Student: Which surface of the target, a DUF6547 family protein from Verrucomicrobiota, does this 64-residue minibinder cover?

The target sequence is: MSTPLQLYKKLLDGLVSIRTDVLGMWIRDRGWPELPENQKFNELLAQLTPEQREVVADIAAQARDGGIHDALVHLHDQICIDGLRLVQNGIELPVEPFDTQLYWDWTARCLGADWPDEQPQTTHLDGNSTRHEQMVDAVPKD

The starting binder is: MPNLVRGAARLSDDQLRVRRGKYREVIEETTAAEPTFLNVTRRGDAQSELAAVEQVLDEQARAR

The two are predicted to dock like this:
């Protein structure tokens, strides 16, 4: 039985894992499956060097990342503004458990950041508390 | 942008100040980093969210 926080982490790490895709492999090596509707793609690939195929595969990967990000932005708005809740096996996933948005947490994980509760924690030793106190600011006047 | 302000308006003053600090830090870090797609995306998110947080904090200060 997973805790609500574990379900949240698993959801987002699952979305990181789907960034690895068959399309990149098709572009770099195999081509599209041999179907009539795919002929135009394979004709283009036959004209490209391996270096050029790498660039096309990178473009495709960026388009997929943008799609996931934008979907998470939309889902976040529905959760935080429109009352949408995610439930798995009767367990409601937390809303912003790290005080950050879905897409923010996803992007951080894509970039290799650890979950905040899995990092070395700041202790209450000297110097450590200074950063926490400095985040409690007066509202600046422009 | 209106959705970001509506989202931020639901937060306490303490939550807003913590987020403001996080967004400022991330903007600085991502500005120094290589401009990969993900780094640029994360910076843009932080900039938009910071603007919303600062708007709500300003409105709360003016209402006091």
């Amino acid at each position: 039985m997973s805790t609500p926080l574990q379900l949240y982490k698993k959801l987002l790490d699952g979305l990181v894992s789907i960034r690895t895709d068959v399309l990149g492999m098709w572009i770099r090596d195999r081509g599209w499956p041999e179907l009539p509707e795919n002929q135009k793609f394979n004709e283009l690939l036959a004209q490209l060097t391996p270096e050029q195929r790498e660039v096309v595969a990178d473009i495709a990967a960026q388009a997929r990342d943008g799609g996931i990000h934008d979907a998470l932005v939309h889902l976040h708005d529905q959760i935080c503004i429109d009352g949408l809740r995610l439930v798995q096996n009767g367990i409601e996933l937390p809303v912003e458990p790290f005080d950050t948005q879905l897409y923010w947490d996803w992007t951080a994980r894509c970039l290799g950041a650890d979950w905040p509760d899995e990092q070395p924690q700041t202790t209450h030793l000297d110097g450590n508390s200074t950063r926490h106190e400095q985040m409690v600011d007066a509202v600046p006047k422009d | 942008m209106p959705n970001l302000v509506r989202g931020a308006a639901r937060l306490s003053d303490d939550q807003l100040r913590v987020r403001r600090g996080k967004y400022r830090e991330v903007i600085e870090e991502t500005t120094a980093a290589e401009p990969t797609f993900l780094n640029v995306t994360r910076r843009g998110d932080a900039q938009s969210e910071l603007a919303a947080v600062e708007q709500v904090l300003d409105e709360q200060a003016r209402a006091r």

Tutor: It covers a mostly helical face and an adjoining acidic loop. Binder helix 1 lies by the target's Cys80 and Ile81, helix 2 reaches the loop around Glu96 and Asp99, and helix 3 crosses His69, Trp104 and Leu111. Every structure and every verdict on binding here is a computed prediction, not a measurement.

Student: Take each mutant against the best design so far, the parent sequence. What does Leu38→Gln do? That helix 3 leucine rests on the target's Leu111.

Tutor: The mutant is a poorer predicted binder, and no reliable pose emerges. A polar amide probably suits this hydrophobic spot less well than leucine.

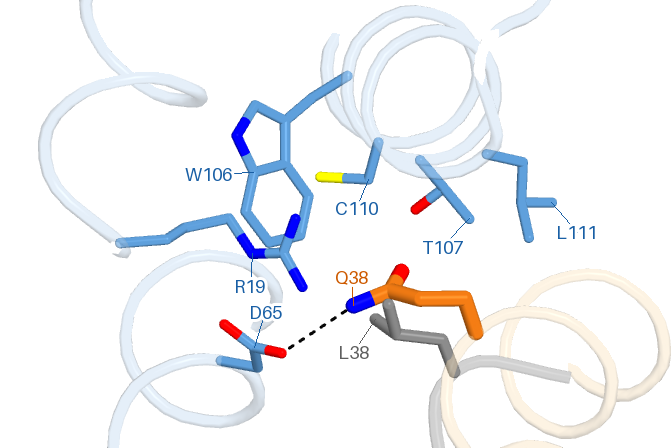
Leu38→Gln near the target's Asp65, Cys110 and Leu111, with the old side chain gray, the new one orange and target residues blue. In every panel, a dashed line is a polar contact in that particular model; some don't hold up in repeat predictions, and the text doesn't count them.

Student: What about Val18→Ile with Arg42→His? Val18, on helix 2, grazes the target's Asp99. Arg42, on helix 3, hydrogen-bonds to the backbone of the target's Trp104 and lies against Trp104, Thr107 and Ala108.

Tutor: The pair comes out ahead in the prediction and becomes the parent sequence. Ile18 has no lasting contact, while His42 sits against the target's Trp104, Thr107 and Leu111. A compact ring may suit this largely nonpolar patch, though neither replacement is tested alone. The gain comes even though binder Arg19 loses its salt bridge to the target's Asp99.

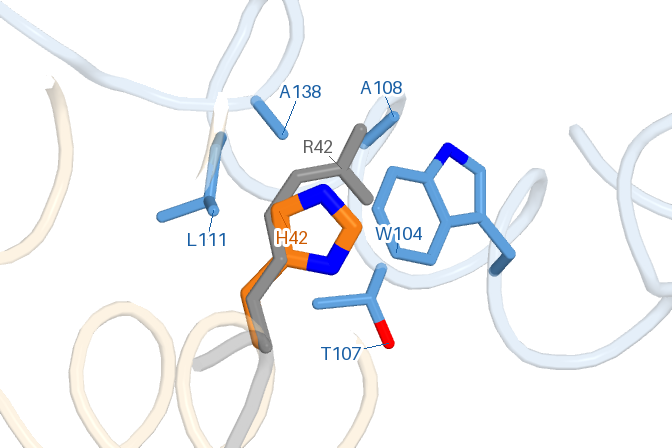
Arg42→His beside the target's Trp104, Thr107 and Leu111.

Student: Ala46, on helix 3, touches the target's Trp104. How does Ala46→Tyr fare?

Tutor: It falls behind in the prediction. Tyrosine still touches that tryptophan, but binder Tyr23 no longer does, and binder Arg19 loses its hydrogen bond to the target's Asp99 backbone. The added bulk may crowd helix 2.

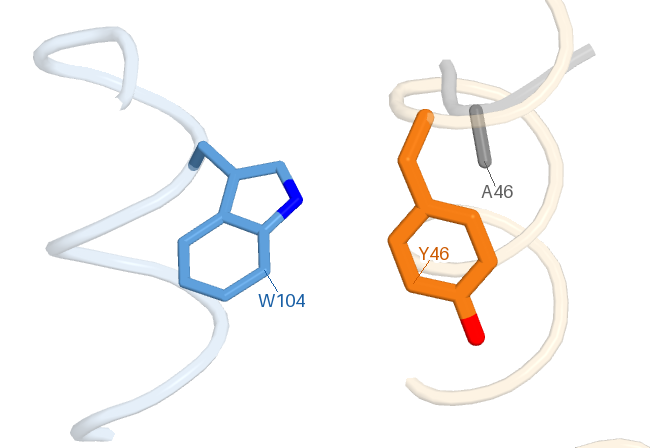
Ala46→Tyr beside the target's Trp104.

Student: And Asn3→Asp with His42→Leu? Asn3, in the opening loop, hydrogen-bonds to the target's Asp77 and touches Ile81, while His42 meets its Trp104, Thr107 and Leu111.

Tutor: This is a poorer predicted binder. Asp3 keeps only a backbone hydrogen bond to the target's Asp77, and Leu42 loses the target's Leu111. Placing one carboxylate near another could be costly, but either replacement may be responsible.

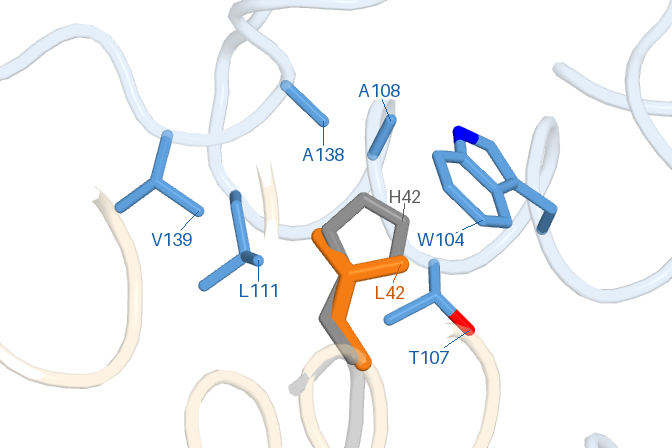
His42→Leu near the target's Trp104, Thr107 and Leu111.

Student: Suppose Leu38→Glu joins His42→Met. In the parent sequence, Leu38 contacts the target's Asp65, Cys110 and Leu111, next to the histidine's patch.

Tutor: The prediction puts that mutant behind. Glu38 forms a salt bridge with the target's Arg19, and Met42 reaches the target's Ala108 and Met135. However, the pose shifts, and binder Lys22 loses its hydrogen bond to the target's Phe98 backbone. The new contacts may come at the expense of the overall fit.

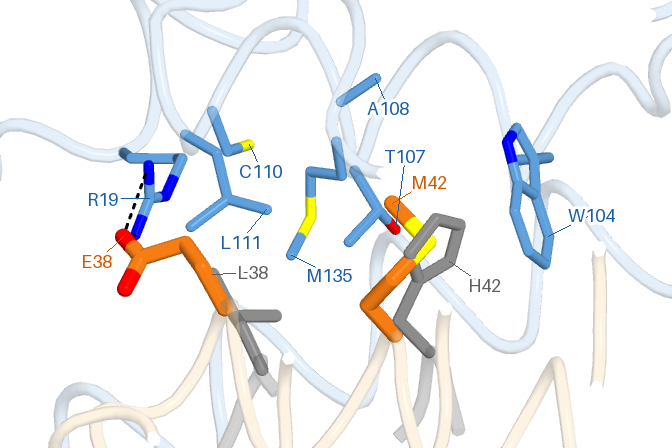
Leu38→Glu and His42→Met among the target's Arg19, Trp104, Leu111 and Met135.

Student: Val26, on helix 2, also leans on the target's Trp104. What happens with Val26→Ala?

Tutor: We get a better predicted binder, and it is carried forward. Alanine retains the contact, and binder Asp45 now rests against the same tryptophan. A smaller side chain plausibly lets the helices settle around the large indole ring.

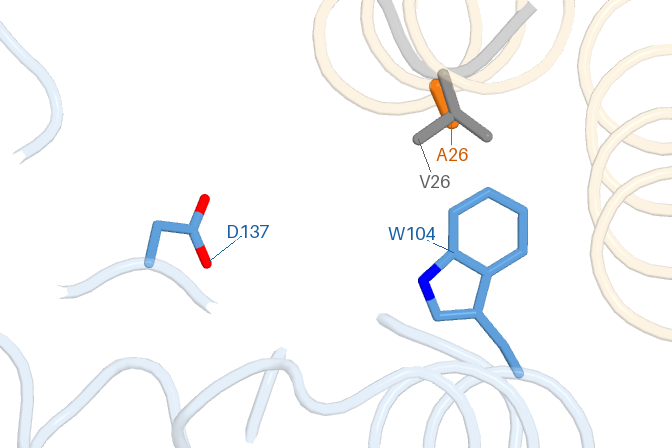
Val26→Ala beside the target's Trp104.

Student: How about Leu38→His with Ala46→Glu? Leu38 now lies against the target's Asp65, Trp106, Cys110 and Leu111, and Ala46 against its Trp104.

Tutor: That combination comes out far behind in the prediction. His38 hydrogen-bonds to the target's Asp65 but gives up Trp106. Glu46 stays on the target's Trp104, while binder Asp45 slips off it. Both replacements put polar groups against nonpolar surface, a likely cost that cannot be divided between them.

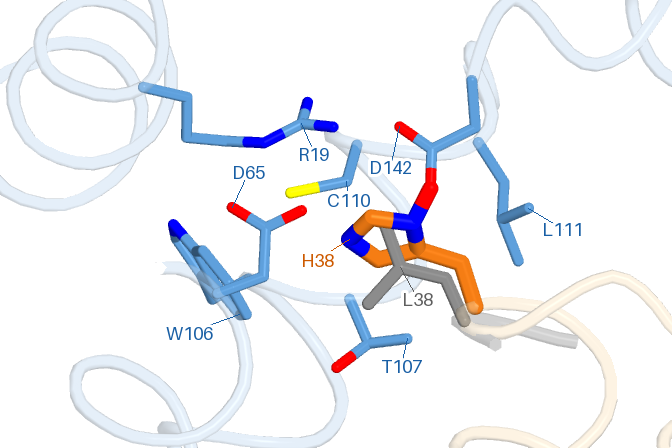
Leu38→His near the target's Asp65, Trp106, Cys110 and Leu111.

Student: What does His42→Leu do by itself, where histidine touches the target's Trp104, Thr107 and Leu111?

Tutor: Alone, it makes a poorer predicted binder. Leucine reaches the same residues, although binder Asp45 loses touch with the target's Trp104. The contacts explain little, but a flat ring may fit here better than a branched chain.

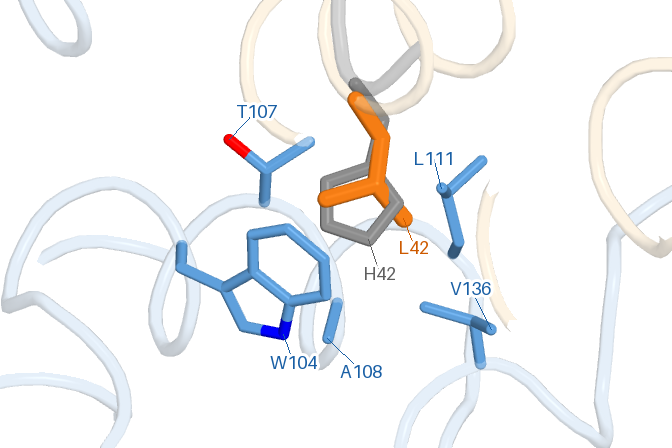
His42→Leu against the target's Trp104, Thr107 and Leu111.

Student: Binder Arg19, on helix 2, forms a salt bridge with the target's Glu96 and a hydrogen bond with its Asp99 backbone. What comes of Arg19→Tyr?

Tutor: Predicted binding is much poorer. Tyrosine keeps the backbone bond but cannot form the salt bridge. The pose moves, and binder Asn3 and Lys22 lose their bonds to the target's Asp77 and Phe98. Positive charge seems to help anchor the binder on the acidic loop.

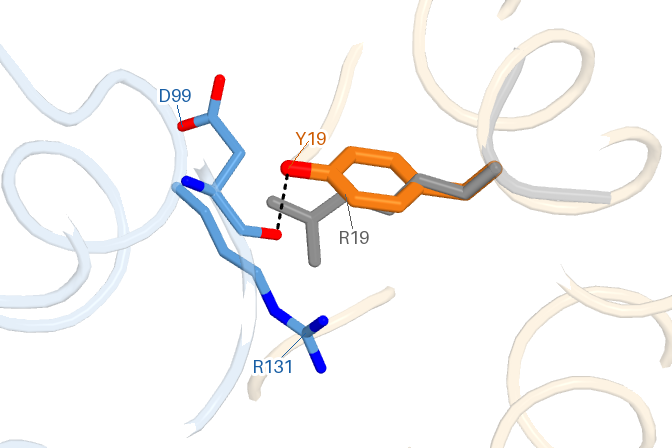
Arg19→Tyr near the target's Asp99 and Arg131, with the old binder laid onto the new pose.

Student: Then consider Arg19→Lys with Lys22→Asn. The arginine holds the target's Glu96 and Asp99, and Lys22, a turn along, bonds to its Phe98 backbone.

Tutor: This mutant lands behind in the prediction. Lys19 preserves the salt bridge and hydrogen bond but no longer lies against the target's Asp99. Asn22 trades its bond for contact with the target's His132. Arginine's broad tip, the reach and charge of Lys22, or both may matter.

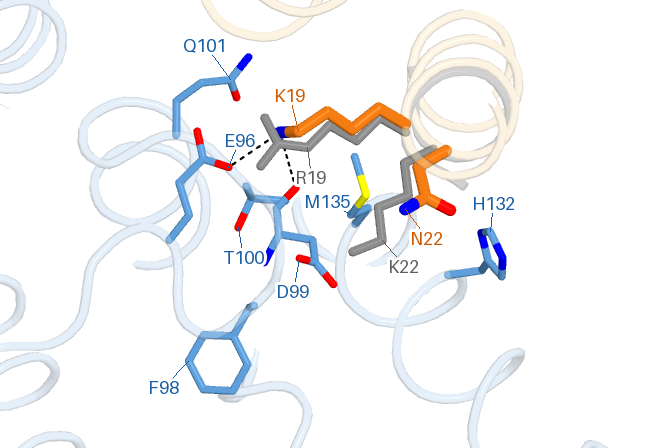
Arg19→Lys and Lys22→Asn near the target's Glu96, Phe98, Asp99 and His132.

Student: And Ala33→Ser, at a loop position with no regular target contact?

Tutor: The prediction is about level, so the parent sequence stays. Serine finds no stable partner on the target either.

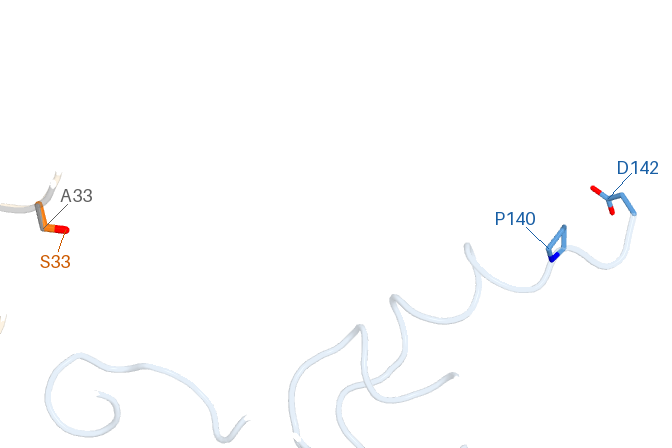
Ala33→Ser with the target's Pro140 and Asp142.

Student: Asp45, on helix 3, hydrogen-bonds to the target's His69 and sits against its Tyr103 and Trp104. How does Asp45→Gln do?

Tutor: It is a far poorer predicted binder, with no dependable pose. Glutamine can hydrogen-bond too, but it is longer and neutral, so the site probably depends on aspartate's short reach, its charge, or both.

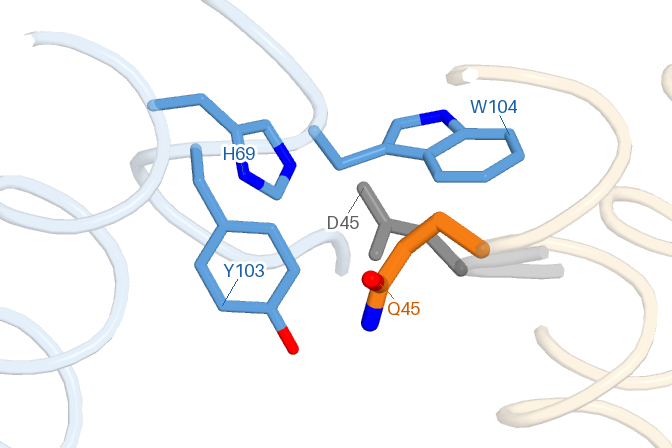
Asp45→Gln near the target's His69, Tyr103 and Trp104.

Student: Gly7, in helix 1, only brushes the target's Ile81. What about Gly7→Gln?

Tutor: It comes out ahead in the prediction and gives the new parent sequence. Glutamine hydrogen-bonds to the target's Asp77 and lies along Cys80 and Ile81. It appears to fill space that glycine leaves empty, and it may also steady the helix, since glycine favors helices poorly.

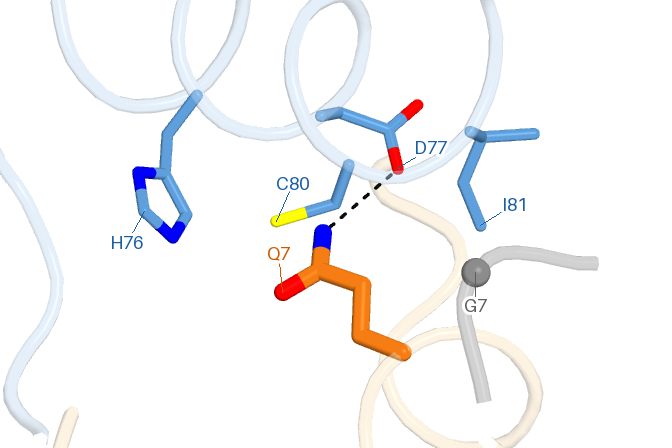
Gly7→Gln beside the target's Asp77, Cys80 and Ile81.

Student: Does Arg24→Met matter? That helix 2 arginine has no sustained contact with the target.

Tutor: Predicted binding is essentially unchanged, and the replacement is not kept. Methionine also stays out of the interface.

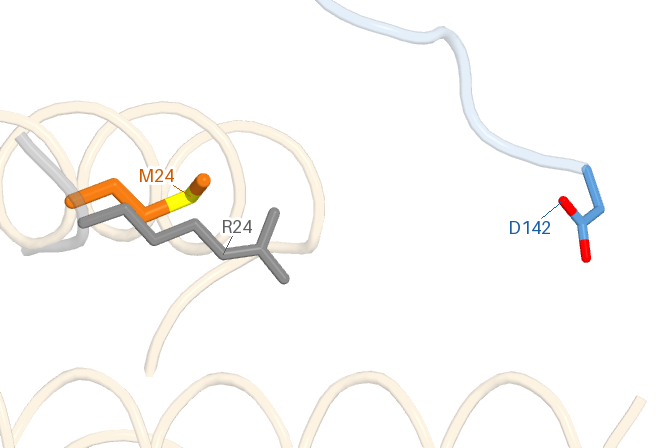
Arg24→Met with the target's Asp142.

Student: What of Asp45→Phe with Glu49→Lys? Asp45 bonds to the target's His69, and Glu49, further along helix 3, hydrogen-bonds to its Gln101 and Tyr103.

Tutor: The mutant trails far behind in the prediction, and its placement is too uncertain to assign contacts. Phenylalanine cannot make aspartate's hydrogen bond, and lysine replaces an acceptor with a donor of opposite charge. Either could disrupt this polar cluster.

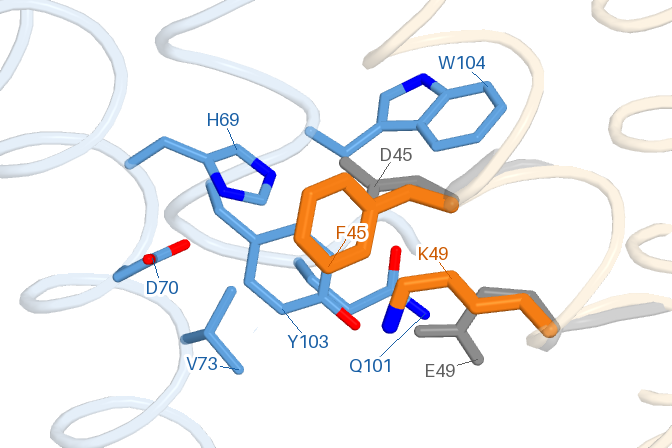
Asp45→Phe and Glu49→Lys near the target's His69, Gln101 and Tyr103, with the mutant laid onto the earlier design's pose.

Student: And Asp45→Gly, removing the side chain that meets the target's His69, Tyr103 and Trp104?

Tutor: That is a much poorer predicted binder. Glycine only grazes the target's Trp104, the His69 bond is gone, and binder Leu38 leaves the target's Cys110. Since both glycine and glutamine fall short, aspartate's specific fit seems important, though glycine may loosen the helix as well.

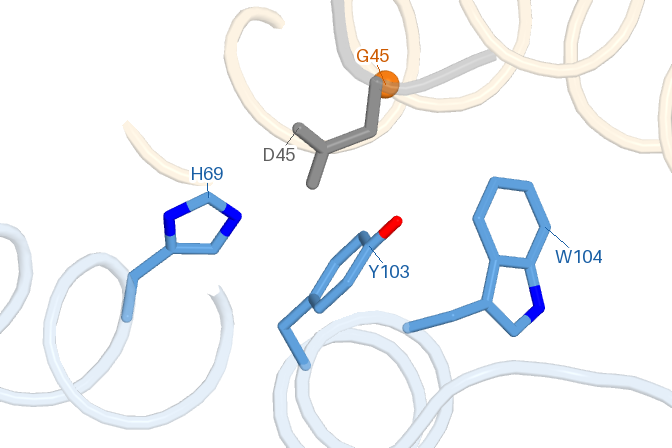
Asp45→Gly near the target's His69, Tyr103 and Trp104.

Student: His42→Tyr puts a different ring on the target's Trp104, Thr107 and Leu111. Where does it land?

Tutor: It lands behind in the prediction. Tyrosine keeps those partners, hydrogen-bonds to the target's Trp104 and reaches its Ala108, Ala138 and Val139, while binder Arg19 loses some contact with the target's Asp99. The added contacts do not explain the result; perhaps the ring is too large.

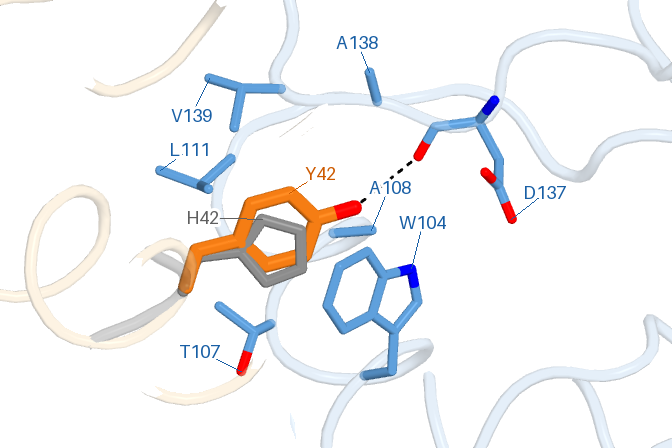
His42→Tyr among the target's Trp104, Thr107, Leu111, Ala138 and Val139.

Student: What about Val5→Ile, on helix 1, where valine has no consistent target contact?

Tutor: The two are roughly tied in the prediction, so valine remains. Isoleucine does not engage the target either.

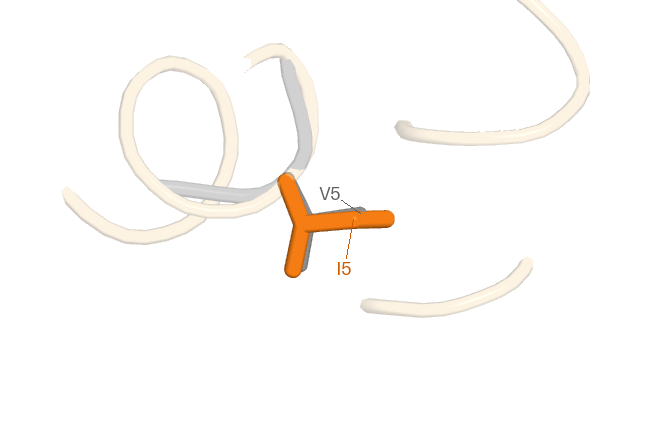
Val5→Ile, with no target residue close enough to be drawn.

Student: And Arg19→Asn with Ala26→Asp? The arginine grips the target's Glu96 and Asp99, and the alanine touches its Trp104.

Tutor: Together they make a far poorer predicted binder. Asn19 has no lasting contact, and Asp26 places a charge against the tryptophan. The pose shifts, with binder Lys22 losing the target's Phe98 and binder Tyr23 losing its Trp104. Both replacements plausibly unsettle helix 2.

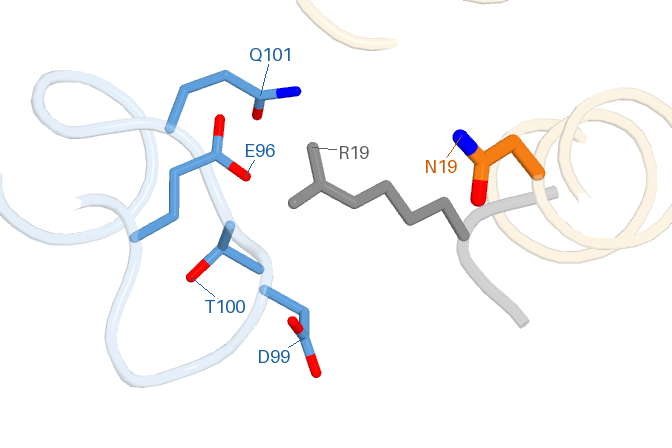
Arg19→Asn near the target's Glu96 and Asp99.

Student: Which design is best overall?

Tutor: The one carrying Gly7→Gln, Val18→Ile, Val26→Ala and Arg42→His. It is a far better predicted binder than the start, with a confidently modelled interface.

Its sequence is: MPNLVRQAARLSDDQLRIRRGKYREAIEETTAAEPTFLNVTHRGDAQSELAAVEQVLDEQARAR

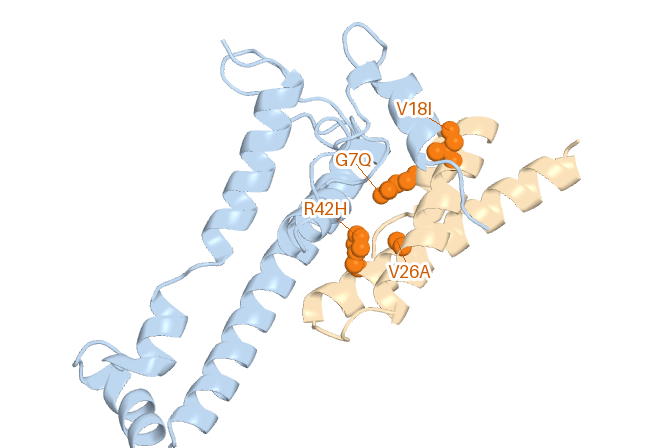
The whole final complex, with the target pale blue, the binder pale orange and side chains that differ from the start as orange spheres.

Student: So what does this target want from a binder?

Tutor: The predictions favor a close fit around the target's Trp104, with alanine at binder positions 26 and 46, Tyr23 alongside, and histidine over leucine or tyrosine at 42. They favor hydrophobic leucine at 38, against the target's Trp106, Cys110 and Leu111.

Among polar contacts, they strongly favor the short, acidic Asp45 at the target's His69, and the long, positive Arg19 at its acidic loop. Binder Lys22 and Glu49 add hydrogen bonds nearby, though neither is tested alone. On helix 1, glutamine at 7 is favored for reaching the target's Asp77, Cys80 and Ile81.

The predictions argue against extra bulk near the target's Trp104, polar side chains at binder position 38, and giving up the charged residues at 19 and 45. The replacements at 5, 24 and 33, outside the interface, make little difference, and added contacts do not reliably improve predicted binding when the surrounding fit suffers.